The target is the ACB domain-containing protein from Florenciella sp. virus SA2: MNKSNLENKFDMSCMLIKTLVRPPSDKDLLYLYGMYKQATIGNCNDVEPSKFNMKQHAKWEAWSMKKDIHKSVAMAFYIAKVDEIFVALNKR

The starting binder is a nanobody, numbered sequentially along its chain: QVQLQESGGGLVQPGGSLRLSCAASGRISNAGAASWFRQAPGKEREFVATATLAGLAPFYADSVQGRFTVSRDNAKNTVYLQMNSLKPEDTAVYYCAIFQILGRGSFYQYWGQGTQVTVSS

The predicted pose of the binder on its target:
């Protein structure tokens, strides 16, 4: 009910990224995933998966490396990355 | 390594203004953000404002929107928080923080020691 302007913009950015016909790069997807988890859950407490499970390990690492970023700041970083992706697409 | 030094805190009457500064030593990457947080006695540290280096408009907590303005002077390596129309509930220790991406895509965070702002009659 009393969502902040930051939270509303974050939700809009989450919706906006899903409208892309071509997905962002794997690097950008992992960045967005890590910030999303840090913003919505907080610090990663999951056990490190096997490095042989490369996709799960990359996701775990992307989230765990954002440890201690405040949830509001993680939202701001997510929003900024989505904007950067759309700006870059307009210049290509 | 980045070191942060806040200044500009003090005692001010309700309705008054203060400008906080956060001088950074060391190089700050363009892939980062500069933020202000505050902590009142007995409360958790809360987000106040952030300015990203990548060109988004600054974001503010609802409680300070329209009264506080964050800005950055890259030439001086300094972040500012202009606080207008101050209220007693703005009383807190104010911290600046810099978040930046360094090798392997990891975020590093640096915090200042804080500066006290007291809004009281």

Nothing here is measured in a laboratory; all structures and effects on binding are computed.

## Variant 1: G32A

Q: Binder G32 sits in CDR1, with no dependable contacts because the model cannot place the starting nanobody reliably. Does G32A sacrifice binding strength?

A: Yes, predicted strength is sacrificed. The placement stays uncertain, so no contact explains the cost of the added methyl group.

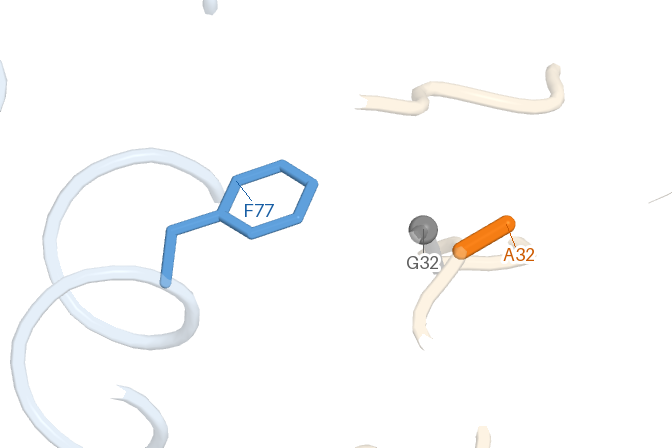
G32A near target F77, with the old side chain gray, the new one orange and target residues blue. Here and below, any dashes link polar atoms that lie close in one sampled model; the text goes by what most predictions agree on, which may be fewer bonds.

## Variant 2: G105F

Q: Binder G105, in CDR3, also has no established partner. Is G105F a neutral change for binding?

A: No, it is predicted to be detrimental. No clear binding mode emerges; perhaps the loop accommodates a bulky ring poorly.

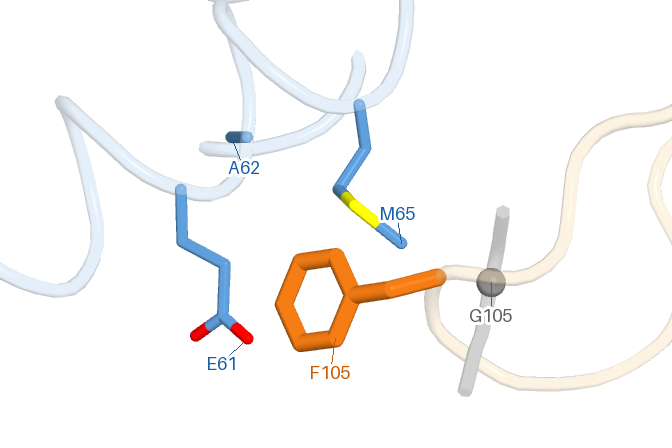
G105F near target E61, A62 and M65.

## Variant 3: G105Q

Q: At the same unplaced glycine, how does G105Q affect recognition of the target?

A: Predicted recognition looks essentially the same. Q105 rests against target E61, suggesting that a flexible polar chain is tolerable here, but the parent sequence stays.

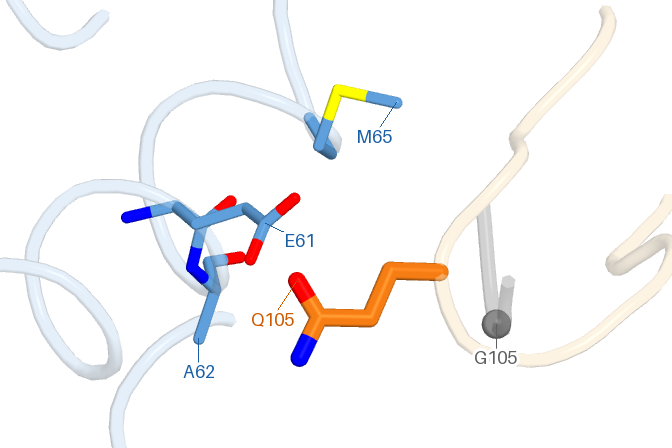
G105Q near target E61, A62 and M65.

## Variant 4: T52S+F107I

Q: Neither binder T52 in CDR2 nor F107 in CDR3 has a reliable contact. Is T52S+F107I a help, a hindrance, or neither?

A: Neither, really, in the prediction. S52 finds no lasting partner, while I107 lies against target M35, K66 and I69. The edits could be individually neutral or could offset each other, and neither is kept.

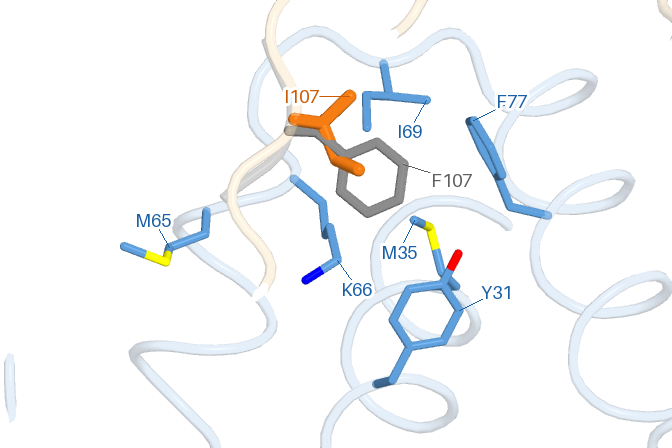
F107I near target Y31, M35, M65, K66, I69 and F77.

## Variant 5: G32T+F107Y

Q: Binder G32 and F107 still lack known partners. Does G32T+F107Y represent an improvement in binding?

A: No, a predicted regression. Both edits add a hydroxyl, but the complex remains unresolved and neither can be blamed alone.

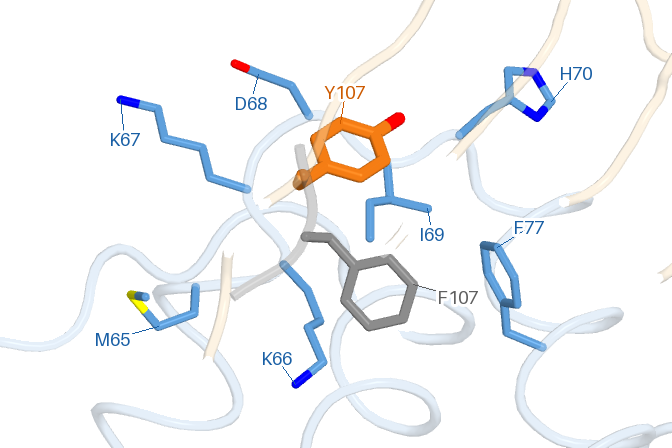
F107Y near target M65, K66, K67, D68, I69, H70 and F77.

## Variant 6: F99K

Q: Binder F99 lies early in CDR3, its contacts undetermined. Does F99K cost binding strength?

A: Yes, computed strength falls. There is no trustworthy pose to inspect, though trading an aromatic ring for a charge may remove useful packing surface.

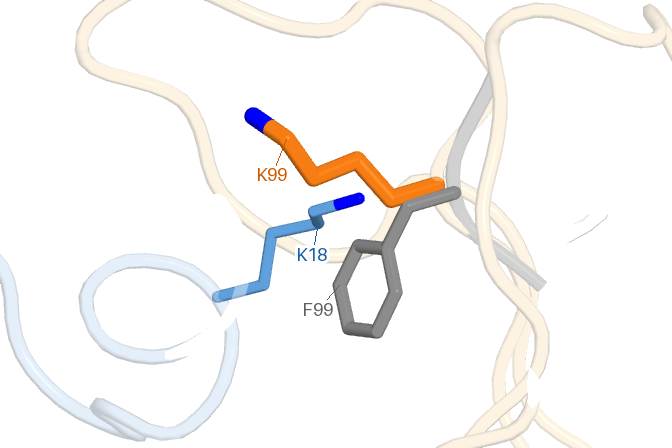
F99K near target K18, with the old binder laid onto the new pose.

## Variant 7: L56D

Q: Binder L56, in CDR2, has no assigned partner. Is L56D neutral as far as binding goes?

A: Yes, neutral in the model, and it is not kept. With both versions poorly placed, this says little about the position's preferences.

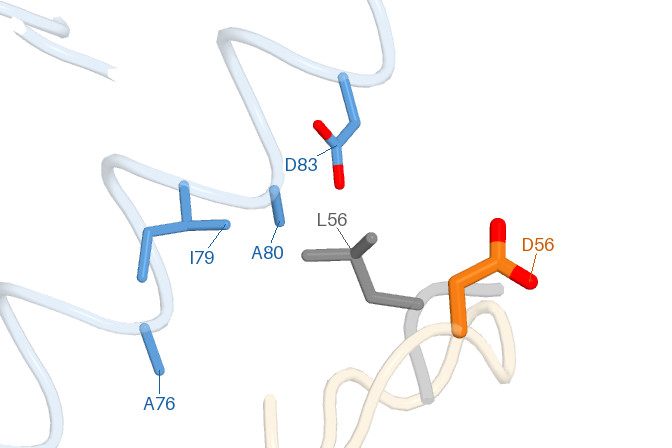
L56D near target A76, I79, A80 and D83.

## Variant 8: G32K

Q: Back at binder G32, still without defined contacts, what does G32K do to recognition?

A: Predicted recognition suffers. The long, positive side chain brings no settled placement, leaving the cause unclear.

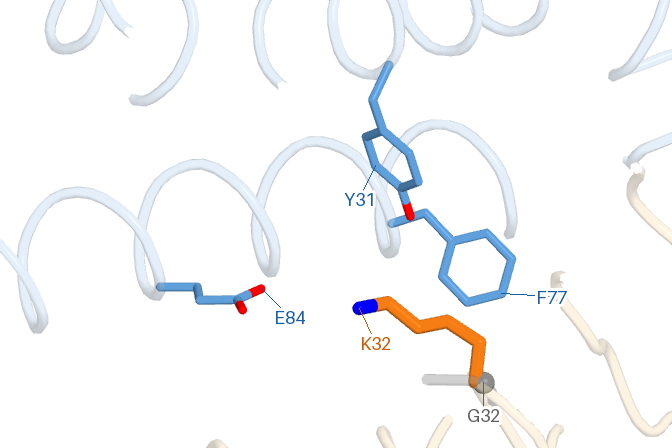
G32K near target Y31, F77 and E84.

## Variant 9: T50E

Q: What binder T50 touches from CDR2 is likewise unknown. What is your verdict on T50E: help, hindrance, or neither?

A: A hindrance, the model predicts. Docking remains ambiguous; a larger, charged residue may be awkward on this face of the nanobody.

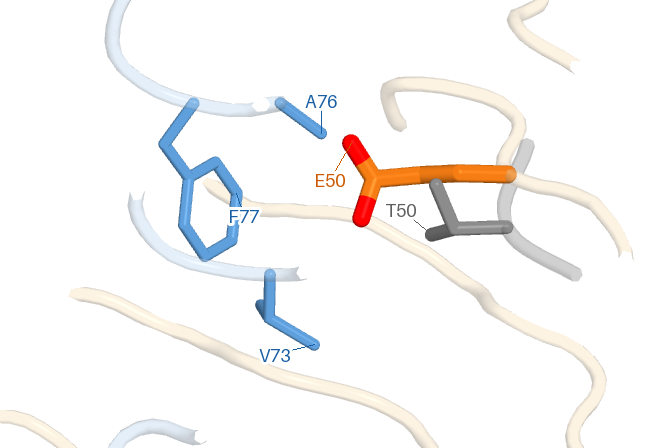
T50E near target V73, A76 and F77.

## Variant 10: F107L

Q: Binder F107 has no secure contact in the parent sequence. Does F107L improve binding?

A: Yes, a large predicted improvement. The nanobody now adopts a defined position, with L107 against I69 in a target loop. Leucine stays hydrophobic while probably fitting where a rigid ring cannot. This variant becomes the parent sequence.

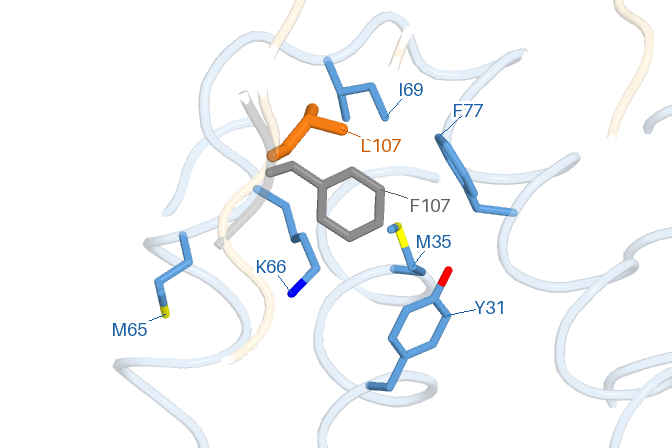
F107L near target Y31, M35, M65, K66, I69 and F77.

## Variant 11: L107Y

Q: Binder L107 leans on target I69. Does L107Y sacrifice binding strength?

A: Yes, predicted strength drops sharply, and the defined pose disappears. Phenylalanine and tyrosine both leave the binder unplaced, whereas leucine and isoleucine reach I69, so this site seems to prefer an aliphatic chain. L107 stays.

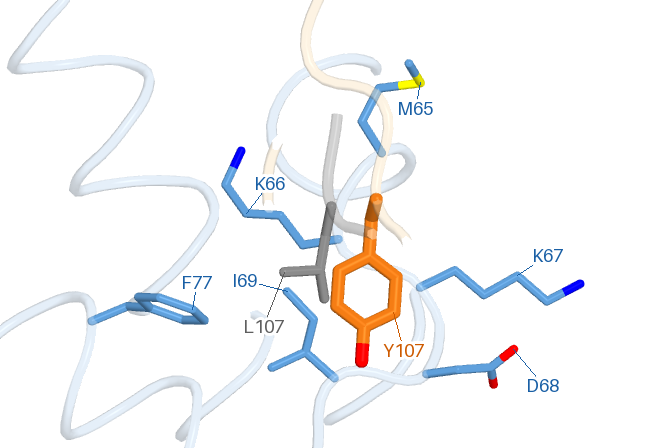
L107Y near target M65, K66, K67, D68, I69 and F77.

## Variant 12: F59L

Q: Binder F59, in CDR2, covers the target's helical residues L6, K9, A76 and I79. Is F59L a neutral change?

A: No, it is computed to be detrimental. L59 retains L6 and A76 but loses K9 and I79. Binder T52 also loses target A76, and binder L56 loses target I79. The broad ring probably spans this patch better and steadies its neighbours, so F59 remains.

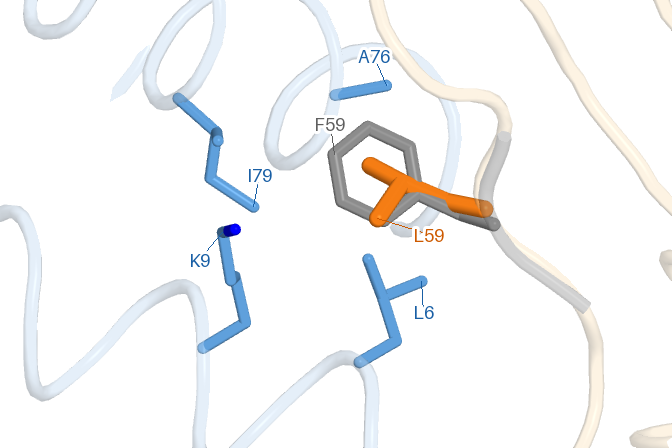
F59L near target L6, K9, A76 and I79.

## Variant 13: T52S

Q: Binder T52 now sits against target A76. How does T52S alone affect recognition?

A: Predicted recognition suffers badly, and the placement becomes unreliable. Threonine's methyl group likely fills a small space beside the helix, consistent with serine finding no stable partner in variant 4. T52 stays.

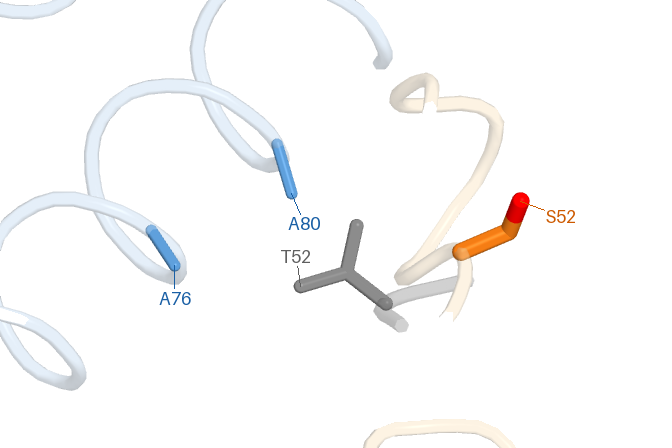
T52S near target A76 and A80, with the variant laid onto the earlier design's pose.

## Variant 14: G32L+S106T

Q: Binder G32 grazes target F77, and binder S106 in CDR3 brushes target M65. Does G32L+S106T help, hinder, or do neither?

A: It is a major hindrance in the prediction, and the model can no longer place the binder. Added bulk may crowd the interface, but either edit could be responsible.

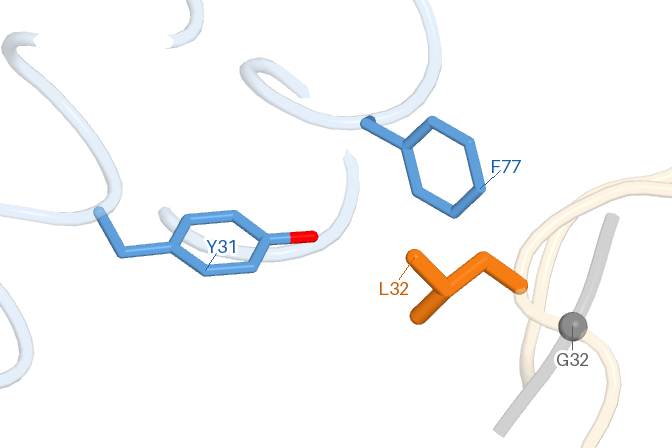
G32L near target Y31 and F77, with the variant laid onto the earlier design's pose.

## Variant 15: G32A+F99Y

Q: Binder G32 only skims target F77, while binder F99 nestles against target I69, V73 and F77. Is G32A+F99Y an improvement in binding?

A: Yes, a large predicted improvement, and both edits enter the parent sequence. A32 still only skims F77 and Y99 keeps the same partners, so the contacts do not explain the gain. G32A alone fared worse in the starting sequence, but that different background cannot establish that F99Y deserves the credit.

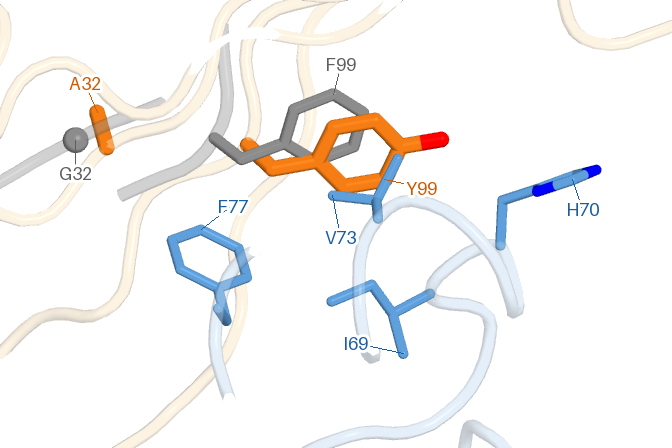
G32A+F99Y near target I69, H70, V73 and F77.

## Variant 16: T52F+L56F

Q: Binder T52 meets target A76, F77 and A80, and binder L56 meets target I79, A80 and D83. Does T52F+L56F give up binding strength?

A: Yes, modelled strength declines. F52 keeps its partners, while F56 exchanges I79 for E84. Elsewhere, binder A32 closes on target F77, and binder F37 and F47 gain target V73. However, F47 loses target H70, and binder I101 loses target M35 and F77. Together the rings may shift the nanobody and loosen CDR3. Neither is kept.

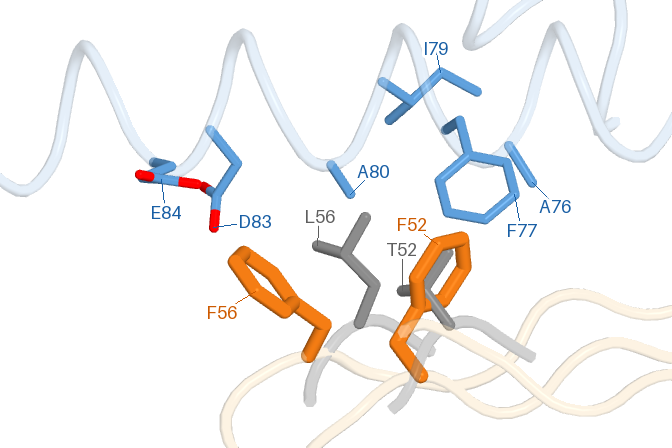
T52F+L56F near target A76, F77, I79, A80, D83 and E84.

## Variant 17: A31D

Q: Binder A31, in CDR1, makes only glancing contact with target F77. Is A31D neutral for binding?

A: No, it is predicted to be beneficial. Binder D31 packs against target Y31 and hydrogen-bonds to it. A carboxylate is a good acceptor for a tyrosine hydroxyl, which plausibly explains the gain. The edit is kept.

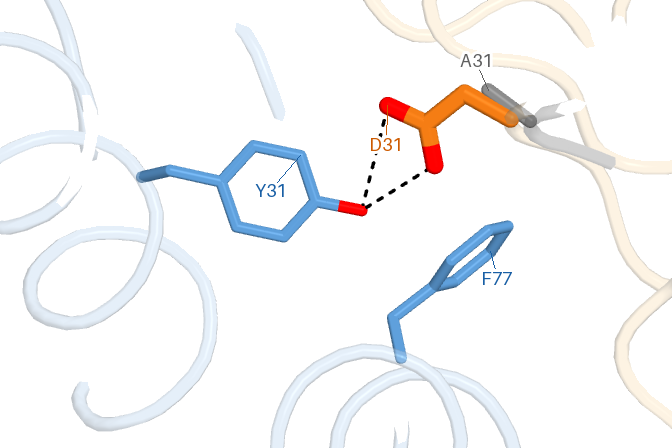
Binder A31D near target Y31 and F77.

## What the target wants

The best design carries A31D+G32A+F99Y+F107L and has a confidently modelled interface, with predicted binding far better than at the start: QVQLQESGGGLVQPGGSLRLSCAASGRISNDAAASWFRQAPGKEREFVATATLAGLAPFYADSVQGRFTVSRDNAKNTVYLQMNSLKPEDTAVYYCAIYQILGRGSLYQYWGQGTQVTVSS

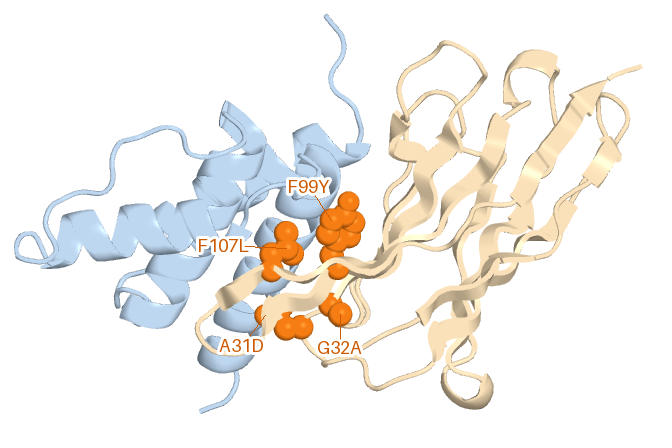
The final complex, with the target pale blue, the binder pale orange and side chains that differ from the start as orange spheres.

The predictions favor hydrophobic CDR3 side chains over the target's surface around I69 and F77. Binder 107 suits leucine, which packs against target K66 and I69 while its backbone hydrogen-bonds to that of M65. Binder 99 suits an aromatic ring over target I69, V73 and F77, with tyrosine favored in combination with A32. Binder I101 lies against target Y31, M35, K66 and F77, and binder A33 also touches F77.

In CDR2, the predictions favor compact, methyl-bearing threonine at 52 against target A76 and A80, and a broad phenylalanine at 59 across target L6, K9 and I79. Binder L56 rests on target A80 and D83. From the framework, F37 and F47 meet target H70, F47 also meets S72, and D62 touches S4.

Among polar contacts, the model favors aspartate at binder 31 for target Y31. Binder R104 forms a salt bridge with target E61, the backbone of binder G105 hydrogen-bonds to target K66, and binder Q109 bonds to the backbone of target D68, though these interactions are not tested individually.

The predictions argue against aromatic rings at binder 107, smaller side chains at 52 or 59, and phenylalanines at 52 and 56 together. With less certainty, since these variants lack reliable poses, they also discourage lysine at 99, glutamate at 50, phenylalanine at 105 and anything larger than alanine at 32.